# Reshaping a minibinder against a THIF-type fold protein

The target is a Bacillota protein with a THIF-type NAD/FAD binding fold, and the sequence used here may be just one domain of it.

Target sequence: MKKKDKTSWNDYEEIFPFIVQIGTGGTGGYLVQHIAQLLGTTGQPATYVVADPDVIEEKNLGNQLFLKSEVGMKKAEVLAQRYSYAYNLDIRSFTDRYIESVEDIRSLFNQDYMDVGQGGFSNKLLLPILIGCVDNNFSRQIMHEFFQQYPGIYIDAGNEATEVPADWQTRAKSEWTEAELQTFKESGWSGQVVTGVNLNLAKLPAVGEVYPDILEDNGSIRPSSLSCTQLTASEPQRLIVNKFAATAILSVLTEIVEDHTVSRHVTFFHAKKGYMRSTEAGVEA

The site spans helices, strands and loops, mixing hydrophobic side chains with polar and charged ones. A helical minibinder of 67 residues meets it through helices 2 and 3.

Starting design: SLEDLIEDLMKGKSPKMVQILNMIKDKVSKDPPDIVKQFIATAILLAEDKLDDETVEKLREIIEELQ

Predicted complex (target, then binder):
């Protein structure tokens, strides 16, 4: 018989997730659709807030699910409204600024929906879920700090960027050397999703404990301090890796919704080799 | 009793704060300490803008006193 200190809370008959997602870029954009569909088709009562100040640009139309008429609108707002309509949900968006402090995250959880007075909260496991779809370690450090201070689940996606020449934004790919092309072709296929749990009922290390270098990266710059040029200087990620990451997060969320458990701690994937595999929660790797 | 402490906290509070505190009182009366601790900590996270500083401080003290 296994110990009760596993990352399972099956003794609860019902849960009420309070989901906060930070980021709607390549991974996060697909994830909004995935989470909305999960909630809508299962009928799972939950709240869902998506936070991202980024706007839709012409360059996004080729690889993200936006319309030309939506250029200049906020990504998080468009996605929240679209999938609220599609699945009869009330997905909320926060688009005023980047989330750059523990207090910013806490305020996203502190919403009017706690006031609704719906009977039955006392019979449910109230389950805060923070999901990070960010591309920088500054934001991961803030989310990890929040995870350590407050009860809940923290899911982080980290995708390998492609390896491109230093001047890739100004030199056309047709001008790249064969070595540069080969390095590009071989890179940017993998990533991982780490699920941390900080509940009195269960504990599982989050991304900053699994990969301590994230917490030690003092050179990472807050997104609001970057220029437009600096924001666009990020090494590009492949569409398929973003989809793998979103699906990996969805698979963890599906288990939470259906089985009230987290059985997978770190989920690794490689889109070119075609695999996704996980370490087990509750056992040492 | 913890229930009596929570009832005392409700005195003079807004209807919304009283509603939150009643959910906590109900949980305290029915569930083991580990479950009650997590419920209170989660309620603080989710409803802090509806609670005054005095109430939050007292709820954190209750968490520390639970076994």
């Amino acid at each position: 018989m296994k110990k009760k200190d596993k990352t399972s809370w099956n003794d609860y008959e019902e849960i009420f997730p309070f989901i906060v997602q930070i980021g709607t870029g390549g991974t996060g954009g697909y994830l909004v659709q995935h989470i909305a569909q999960l909630l809508g088709t299962t009928g799972q009562p939950a709240t869902y807030v998506v936070a991202d100040p980024d706007v839709i640009e012409e360059k996004n139309l080729g690889n993200q699910l936006f319309l030309k008429s939506e250029v200049g609108m906020k990504k998080a707002e468009v996605l929240a409204q679209r999938y609220s309509y599609a699945y009869n949900l009330d997905i909320r968006s926060f688009t005023d600024r980047y989330i750059e402090s523990v207090e910013d995250i806490r305020s996203l959880f502190n919403q009017d929906y706690m006031d609704v007075g719906q009977g039955g909260f006392s019979n449910k496991l109230l389950l805060p879920i923070l999901i990070g779809c960010v591309d920088n370690n500054f934001s991961r450090q803030i989310m990890h700090e929040f995870f350590q201070q407050y009860p809940g689940i923290y899911i982080d996606a980290g995708n390998e960027a492609t390896e491109v020449p230093a001047d890739w934004q100004t030199r056309a790919k047709s001008e790249w050397t064969e070595a540069e092309l080969q390095t590009f072709k071989e890179s940017g296929w993998s990533g991982q999703v780490v699920t941390g749990v900080n509940l009195n009922l269960a504990k599982l290390p989050a991304v900053g404990e699994v990969y301590p270098d994230i917490l030690e990266d003092n050179g990472s710059i807050r997104p609001s301090s970057l220029s437009c040029t600096q924001l666009t200087a990020s090494e590009p990620q492949r569409l398929i890796v973003n989809k793998f990451a979103a699906t990996a997060i969805l698979s963890v969320l599906t288990e939470i919704v259906e089985d009230h458990t987290v059985s997978r701690h770190v989920t690794f994937f490689h889109a070119k080799k075609g695999y996704m595999r996980s370490t087990e929660a509750g056992v040492e790797a | 009793s913890l229930e009596d402490l929570i009832e005392d906290l409700m005195k003079g509070k807004s209807p919304k704060m009283v509603q939150i505190l009643n959910m906590i009182k109900d949980k305290v009366s029915k569930d083991p300490p580990d479950i009650v601790k997590q419920f209170i900590a989660t309620a603080i996270l989710l409803a802090e803008d509806k609670l005054d500083d005095e109430t939050v401080e007292k709820l954190r003290e209750i968490i520390e006193e639970l076994q």

Nothing here was tested in the lab: the structures and all effects on binding are a model's predictions. Each round changes the best design so far, called the parent.

## 1. What do F39I, L46M, A47T and D49L do?

Result: The variant scores far below the parent, and the model cannot place it reliably. In the parent, binder Phe39 rests on the target's Ser122 and Leu126, and binder Leu46 on its Phe18, Phe109 and Met114. Reshaping both may spoil a hydrophobic fit, though no change is tested alone.

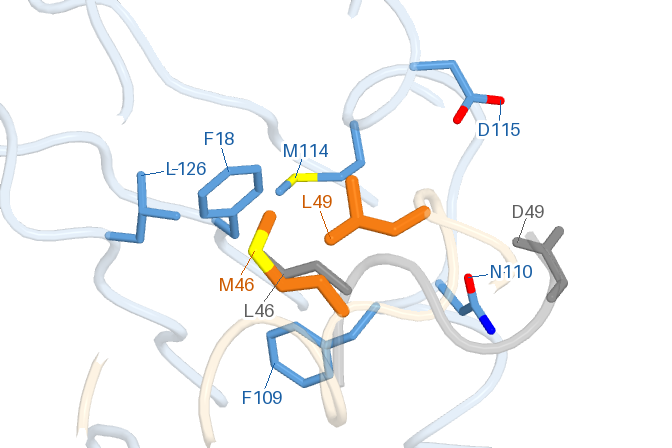
L46M and D49L on the parent's pose near target Phe18, Phe109 and Asn110, with old side chains gray, new ones orange and target residues blue. Throughout, dashed lines are the polar contacts of just the one model drawn; a bond that most other predictions lack is treated as absent in the text.

## 2. How do T42I, A47I and K50I fare?

Result: The predicted effect is positive, and all three changes carry forward. Binder Ile42 keeps threonine's contacts with target Leu126 and Pro128 and adds Pro151, plausibly suiting this nonpolar patch. Binder Ile47 only grazes the target, while Ile50 gives up a salt bridge to target Asp112. Unchanged binder Gln38 also gains hydrogen bonds, so the credit is hard to assign.

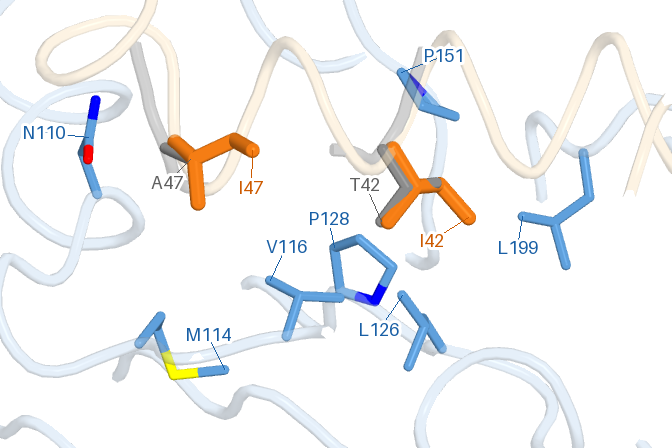
T42I and A47I with target Asn110, Val116, Leu126, Pro128 and Pro151.

## 3. What happens with Q38V, F39K and D49E?

Result: This design scores far below the parent and has no dependable pose. Valine cannot make binder Gln38's side-chain hydrogen bonds to the backbone of target Asn200 and Leu201. Lysine brings a charge to where binder Phe39 met target Leu126. Either could be costly, as could lengthening binder Asp49, which paired with target Arg106.

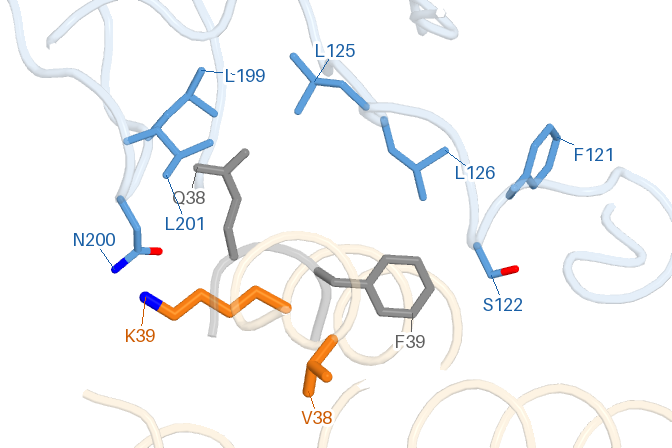
Q38V and F39K on the parent's pose, beside target Leu126, Asn200 and Leu201.

## 4. Where do K27T and I35L lead?

Result: The predicted effect is negative. Binder Lys27 lay against target Ser122 and hydrogen-bonded to its backbone, whereas the shorter threonine makes no lasting contact. Binder Leu35 sits more firmly on target Tyr12 and Leu201 than isoleucine did, apparently too little to offset the losses.

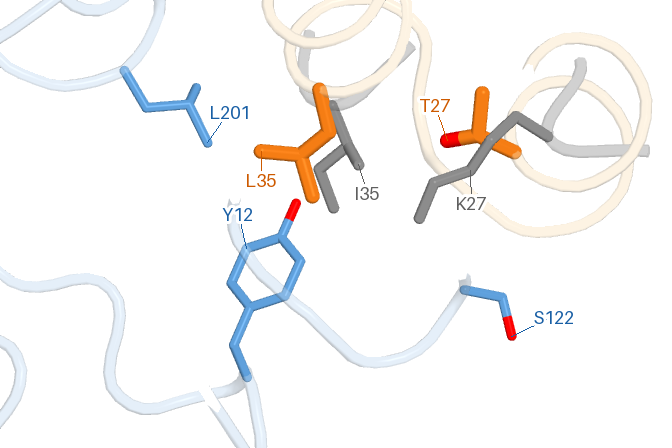
I35L and K27T with target Tyr12, Ser122 and Leu201.

## 5. What comes of M23Q, E48F and V56I?

Result: The variant scores well below the parent, by a large margin, and its placement is uncertain. Binder Met23, which touched target Val116 and Ser122, becomes polar, and binder position 48 loses the charge that paired with target Arg106. Binder Val56 had no regular contact. The separate effects cannot be untangled.

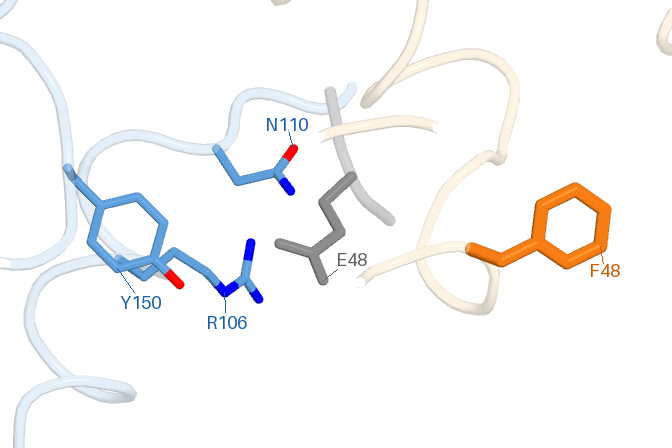
E48F on the parent's pose, near target Arg106, Asn110 and Tyr150.

## 6. How does the model treat K27E, I42E and E48D?

Result: The predicted effect is strongly negative, with no trustworthy pose. Binder Glu42 would put a charge among target Leu126, Pro128 and Pro151, a likely penalty. Binder Glu27 also cannot donate lysine's hydrogen bond to target Ser122, and Asp48 has less reach toward target Arg106.

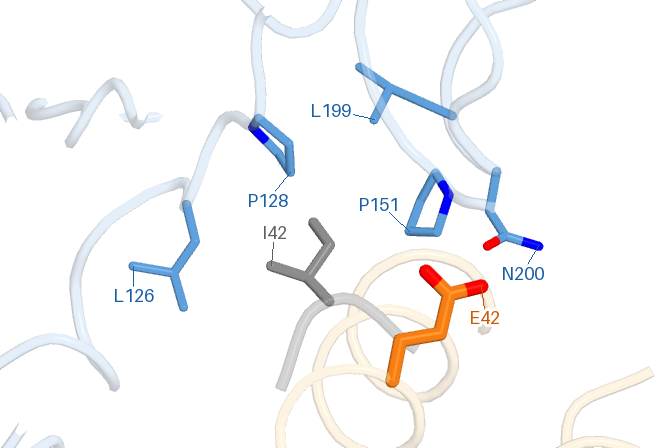
I42E on the parent's pose, among target Leu126, Pro128 and Pro151.

## 7. What do I35K, Q38Y and I47Y bring?

Result: The design scores above the parent and replaces it. Binder Lys35 turns a glancing contact into a salt bridge with target Asp11. Binder Tyr38 trades glutamine's hydrogen bonds for one to the backbone of target Leu126, and spreads over Leu125, Pro151, Leu199 and Asn200. Binder Tyr47 settles on target Gln111 and Met114, making fuller contact than isoleucine did. Any of the three could contribute.

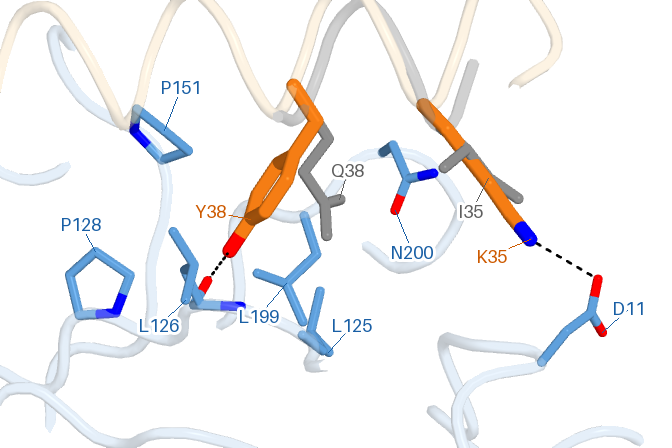
Q38Y and I35K with target Asp11, Leu125, Leu126, Pro151 and Leu199.

## 8. What follows from Y38L, I42M and Y47N?

Result: A large negative effect is predicted, and the binder finds no convincing position. Binder Leu38 lacks the ring and hydroxyl that engaged target Leu125 and Leu126, and Asn47 offers less surface to target Met114. Losing both tyrosines may matter, although binder position 42 also changes shape against target Pro128.

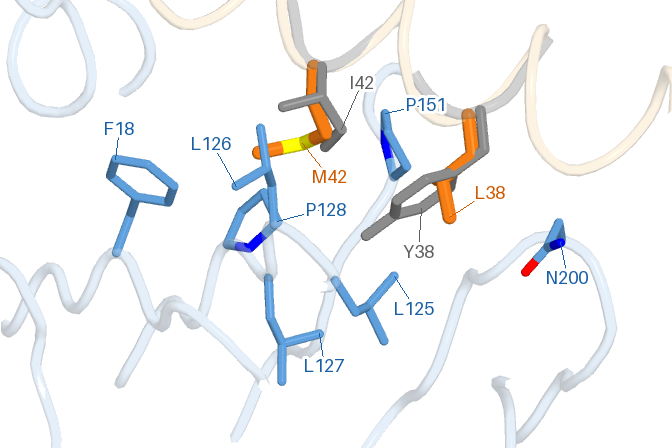
Y38L and I42M on the parent's pose, with target Leu125, Leu126, Pro128 and Pro151.

## 9. What about Y47N with D49E?

Result: The pair scores far below the parent, without a reliable pose. Binder Tyr47's ring no longer covers target Gln111 and Met114. Binder Asp49 paired with target Arg106 and hydrogen-bonded to Asn110, and glutamate's extra length may upset that geometry despite its matching charge.

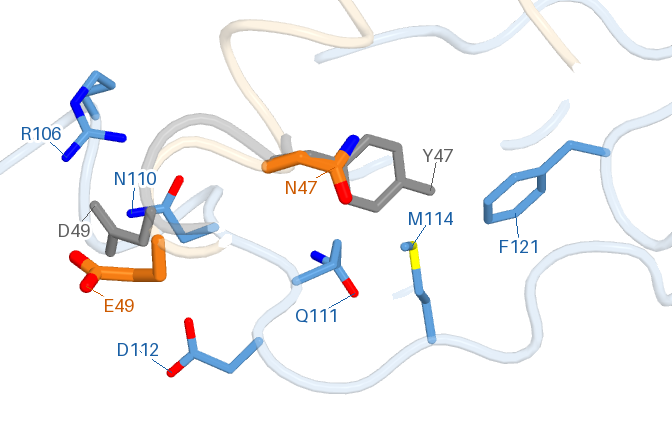
Y47N and D49E on the parent's pose, near target Arg106, Asn110, Gln111 and Met114.

## 10. How do M23Q and I50K work out?

Result: The predicted effect is large and negative, and the pose is unresolved. Binder Met23 leaned on target Val116, while Ile50 only brushed target Gln111 and Asp112. Lysine at 50 is compatible with a pose in the starting design, so suspicion falls more on the polar Gln23.

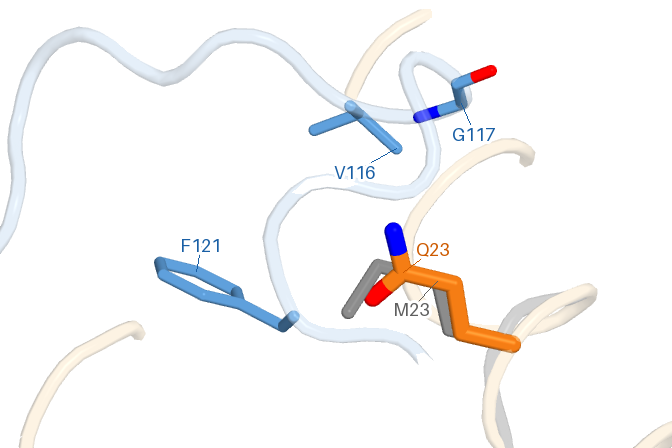
M23Q on the parent's pose, beside target Val116, Gly117 and Phe121.

## 11. What is the effect of A41E, E48F, I50K and E65M?

Result: This variant scores above the parent, and all four changes are kept. Binder Lys50 restores the salt bridge to target Asp112. Binder Phe48 gives up its salt bridge but still lies against target Arg106, a charged group that aromatic rings can suit. Binder Glu41 touches target Pro151 as alanine did, and Met65 stays off the interface.

E48F and I50K each appeared beside M23Q in rounds 5 and 10. That points to Gln23 as the problem, though the parents differ.

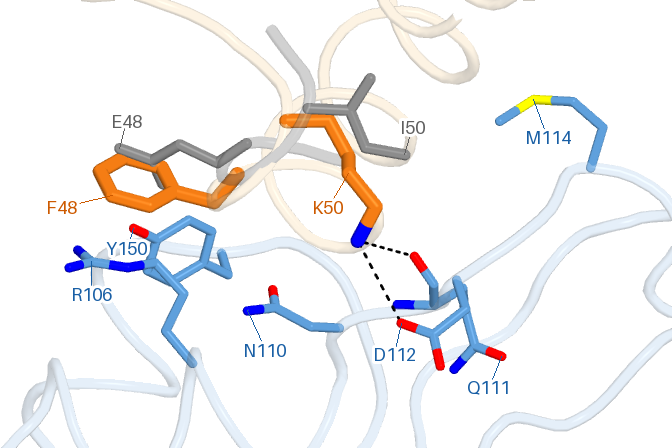
E48F and I50K with target Arg106, Gln111 and Asp112.

## 12. What do K35I and L45I do?

Result: Together they score far below the parent. Binder Leu45 nestled among target Arg106, Phe109, Pro128, Phe146 and Tyr150. Isoleucine keeps Phe109 and Tyr150 and picks up Pro151 but loses the rest, perhaps because it branches too near the backbone. Binder Ile35 also only skims target Tyr12, where lysine made firm contact.

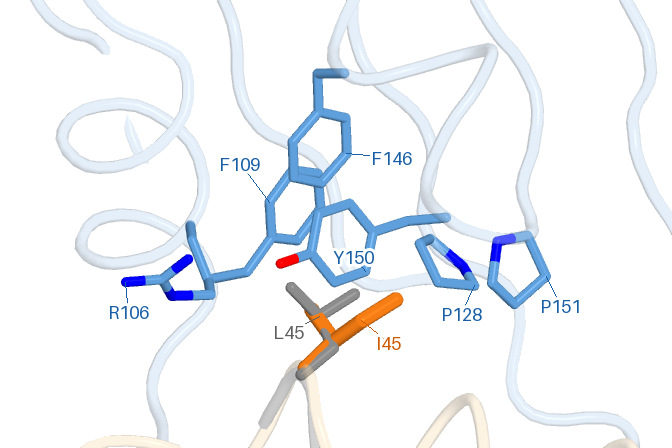
L45I with target Phe109, Pro128, Phe146, Tyr150 and Pro151.

## 13. How do D34Y, Y38R and D49L compare with the parent?

Result: The predicted effect is strongly negative. Binder Tyr34 gains a hydrogen bond to target Asp11 and a contact with Leu201, and binder Arg38 forms a salt bridge with the same Asp11. But Arg38 abandons target Pro151, Leu199, Asn200 and the Leu126 backbone, which may outweigh those gains. Binder Leu49 touches target Asn110 as aspartate did.

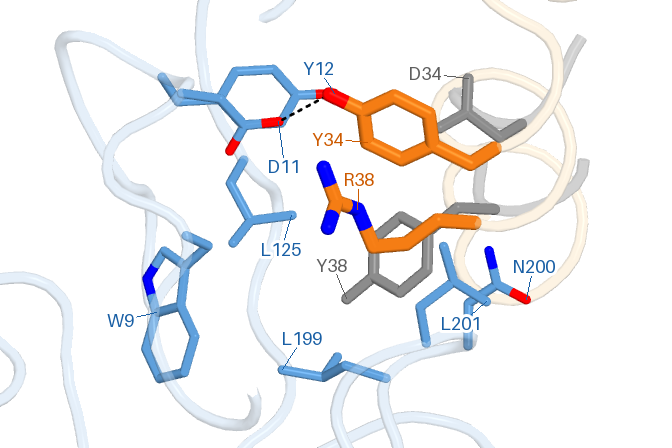
Y38R and D34Y with target Asp11, Leu125, Leu199 and Leu201.

## 14. What happens with M23Y, F48L and K50F?

Result: The variant scores far below the parent. Binder Tyr23 reaches target Val116, where methionine had no stable contact in this parent, and Leu48 still meets target Arg106. Binder Phe50 stays beside target Asp112 but loses the salt bridge. Round 2 tolerated that loss, so the contacts do not fully explain this drop.

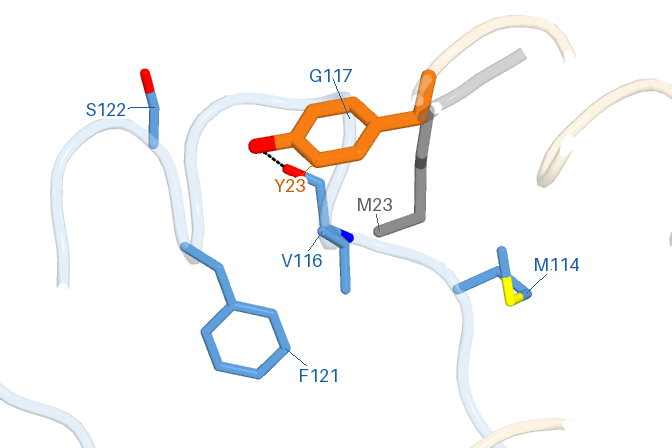
M23Y with target Met114, Val116 and Phe121.

## 15. Where do I42T and L45M take the design?

Result: The predicted effect is positive, making this the new parent. Binder Met45 keeps leucine's contacts with target Phe109, Pro128, Phe146 and Tyr150, and swaps packing on Arg106 for a hydrogen bond from its own backbone. Binder Thr42, the starting residue, now touches only target Pro128. On helix 2, binder Asp26 and Lys30 gain hydrogen bonds to target Ser122. A smaller neighbor and a flexible methionine may let the binder settle differently.

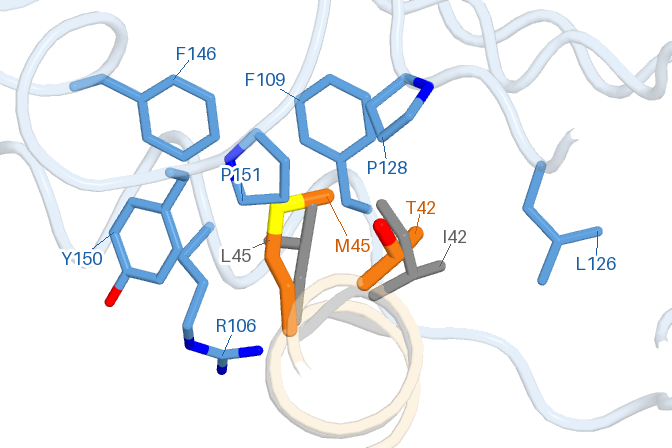
L45M and I42T with target Arg106, Phe109, Pro128, Phe146 and Tyr150.

## 16. What comes of K35L, Y38M and M45E?

Result: The design scores far below the parent and cannot be placed with confidence. Binder Leu35 cannot form a salt bridge with target Asp11, and Met38 lacks the hydroxyl for the target's Leu126 backbone. Binder Glu45 would bury a charge beside target Phe109 and Phe146, which is probably unfavorable.

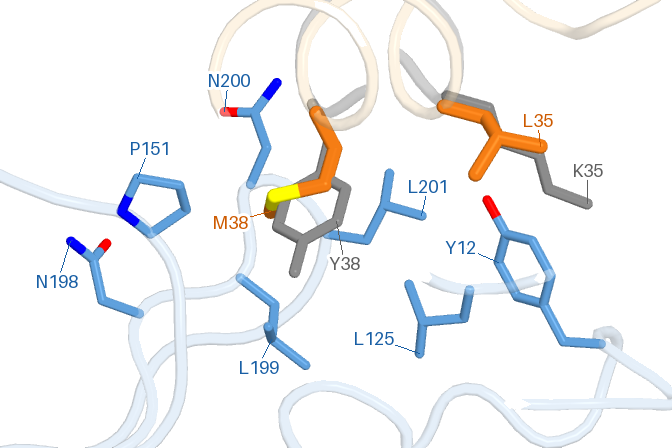
Y38M and K35L on the parent's pose, with target Tyr12, Leu125, Pro151 and Leu199.

## 17. How do K16D, D26L and M45I fare?

Result: The predicted effect is negative, and large. Binder Asp16 loses lysine's hydrogen bond to the backbone of target Asp112, and Leu26 loses hold of target Ser122. Binder Ile45 repeats the shift of round 12, toward target Pro151 and away from Pro128 and Phe146. The repetition suggests a poor fit, though isoleucine is never tested alone.

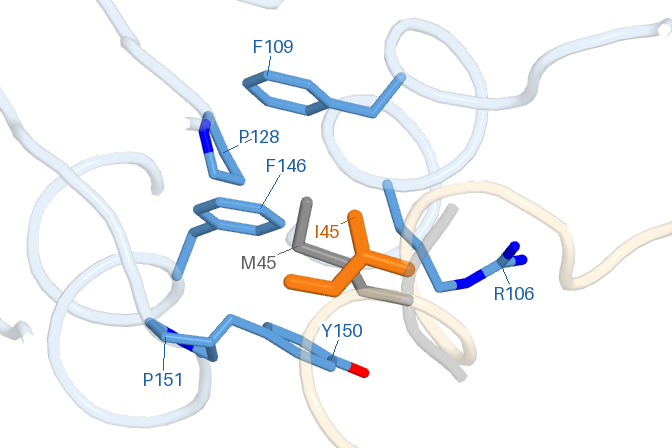
M45I with target Phe109, Pro128, Phe146, Tyr150 and Pro151.

## The best design

The design from round 15 is the best overall. It scores far above the start, and its predicted interface is confident. Its net changes are I35K, Q38Y, A41E, L45M, A47Y, E48F and E65M.

Final design: SLEDLIEDLMKGKSPKMVQILNMIKDKVSKDPPDKVKYFIETAIMLYFDKLDDETVEKLREIIEMLQ

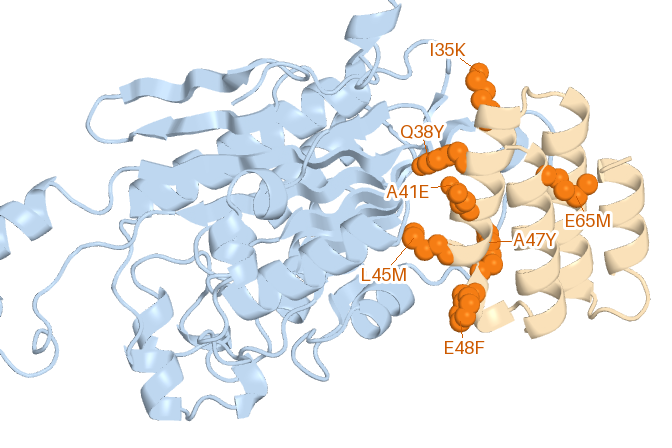
The final complex, with the target pale blue, the binder pale orange and side chains that differ from the start as orange spheres.

## What this target wants

Because the changes came in groups, these preferences are inferences. The predictions favor a hydrophobic center on binder helix 3: methionine or leucine at 45 among target Phe109, Pro128, Phe146 and Tyr150, with Phe39 on target Leu126 and Leu46 on target Phe18. Binder position 42 accepts threonine or isoleucine. Tyrosine suits 38, where it both packs and hydrogen-bonds, and 47, where it covers target Gln111 and Met114.

Around that center, the models favor binder Lys35 near target Asp11, Lys50 near target Asp112 and Asp49 near target Asn110. Phenylalanine or glutamate can sit at 48 against target Arg106. On helix 2, they favor keeping Met23 and the hydrogen-bonding Lys16, Asp26, Lys27 and Lys30.

The predictions argue against a charge at binder positions 39, 42 or 45, isoleucine at 45, glutamine at 23, glutamate or leucine at 49, and giving up either tyrosine.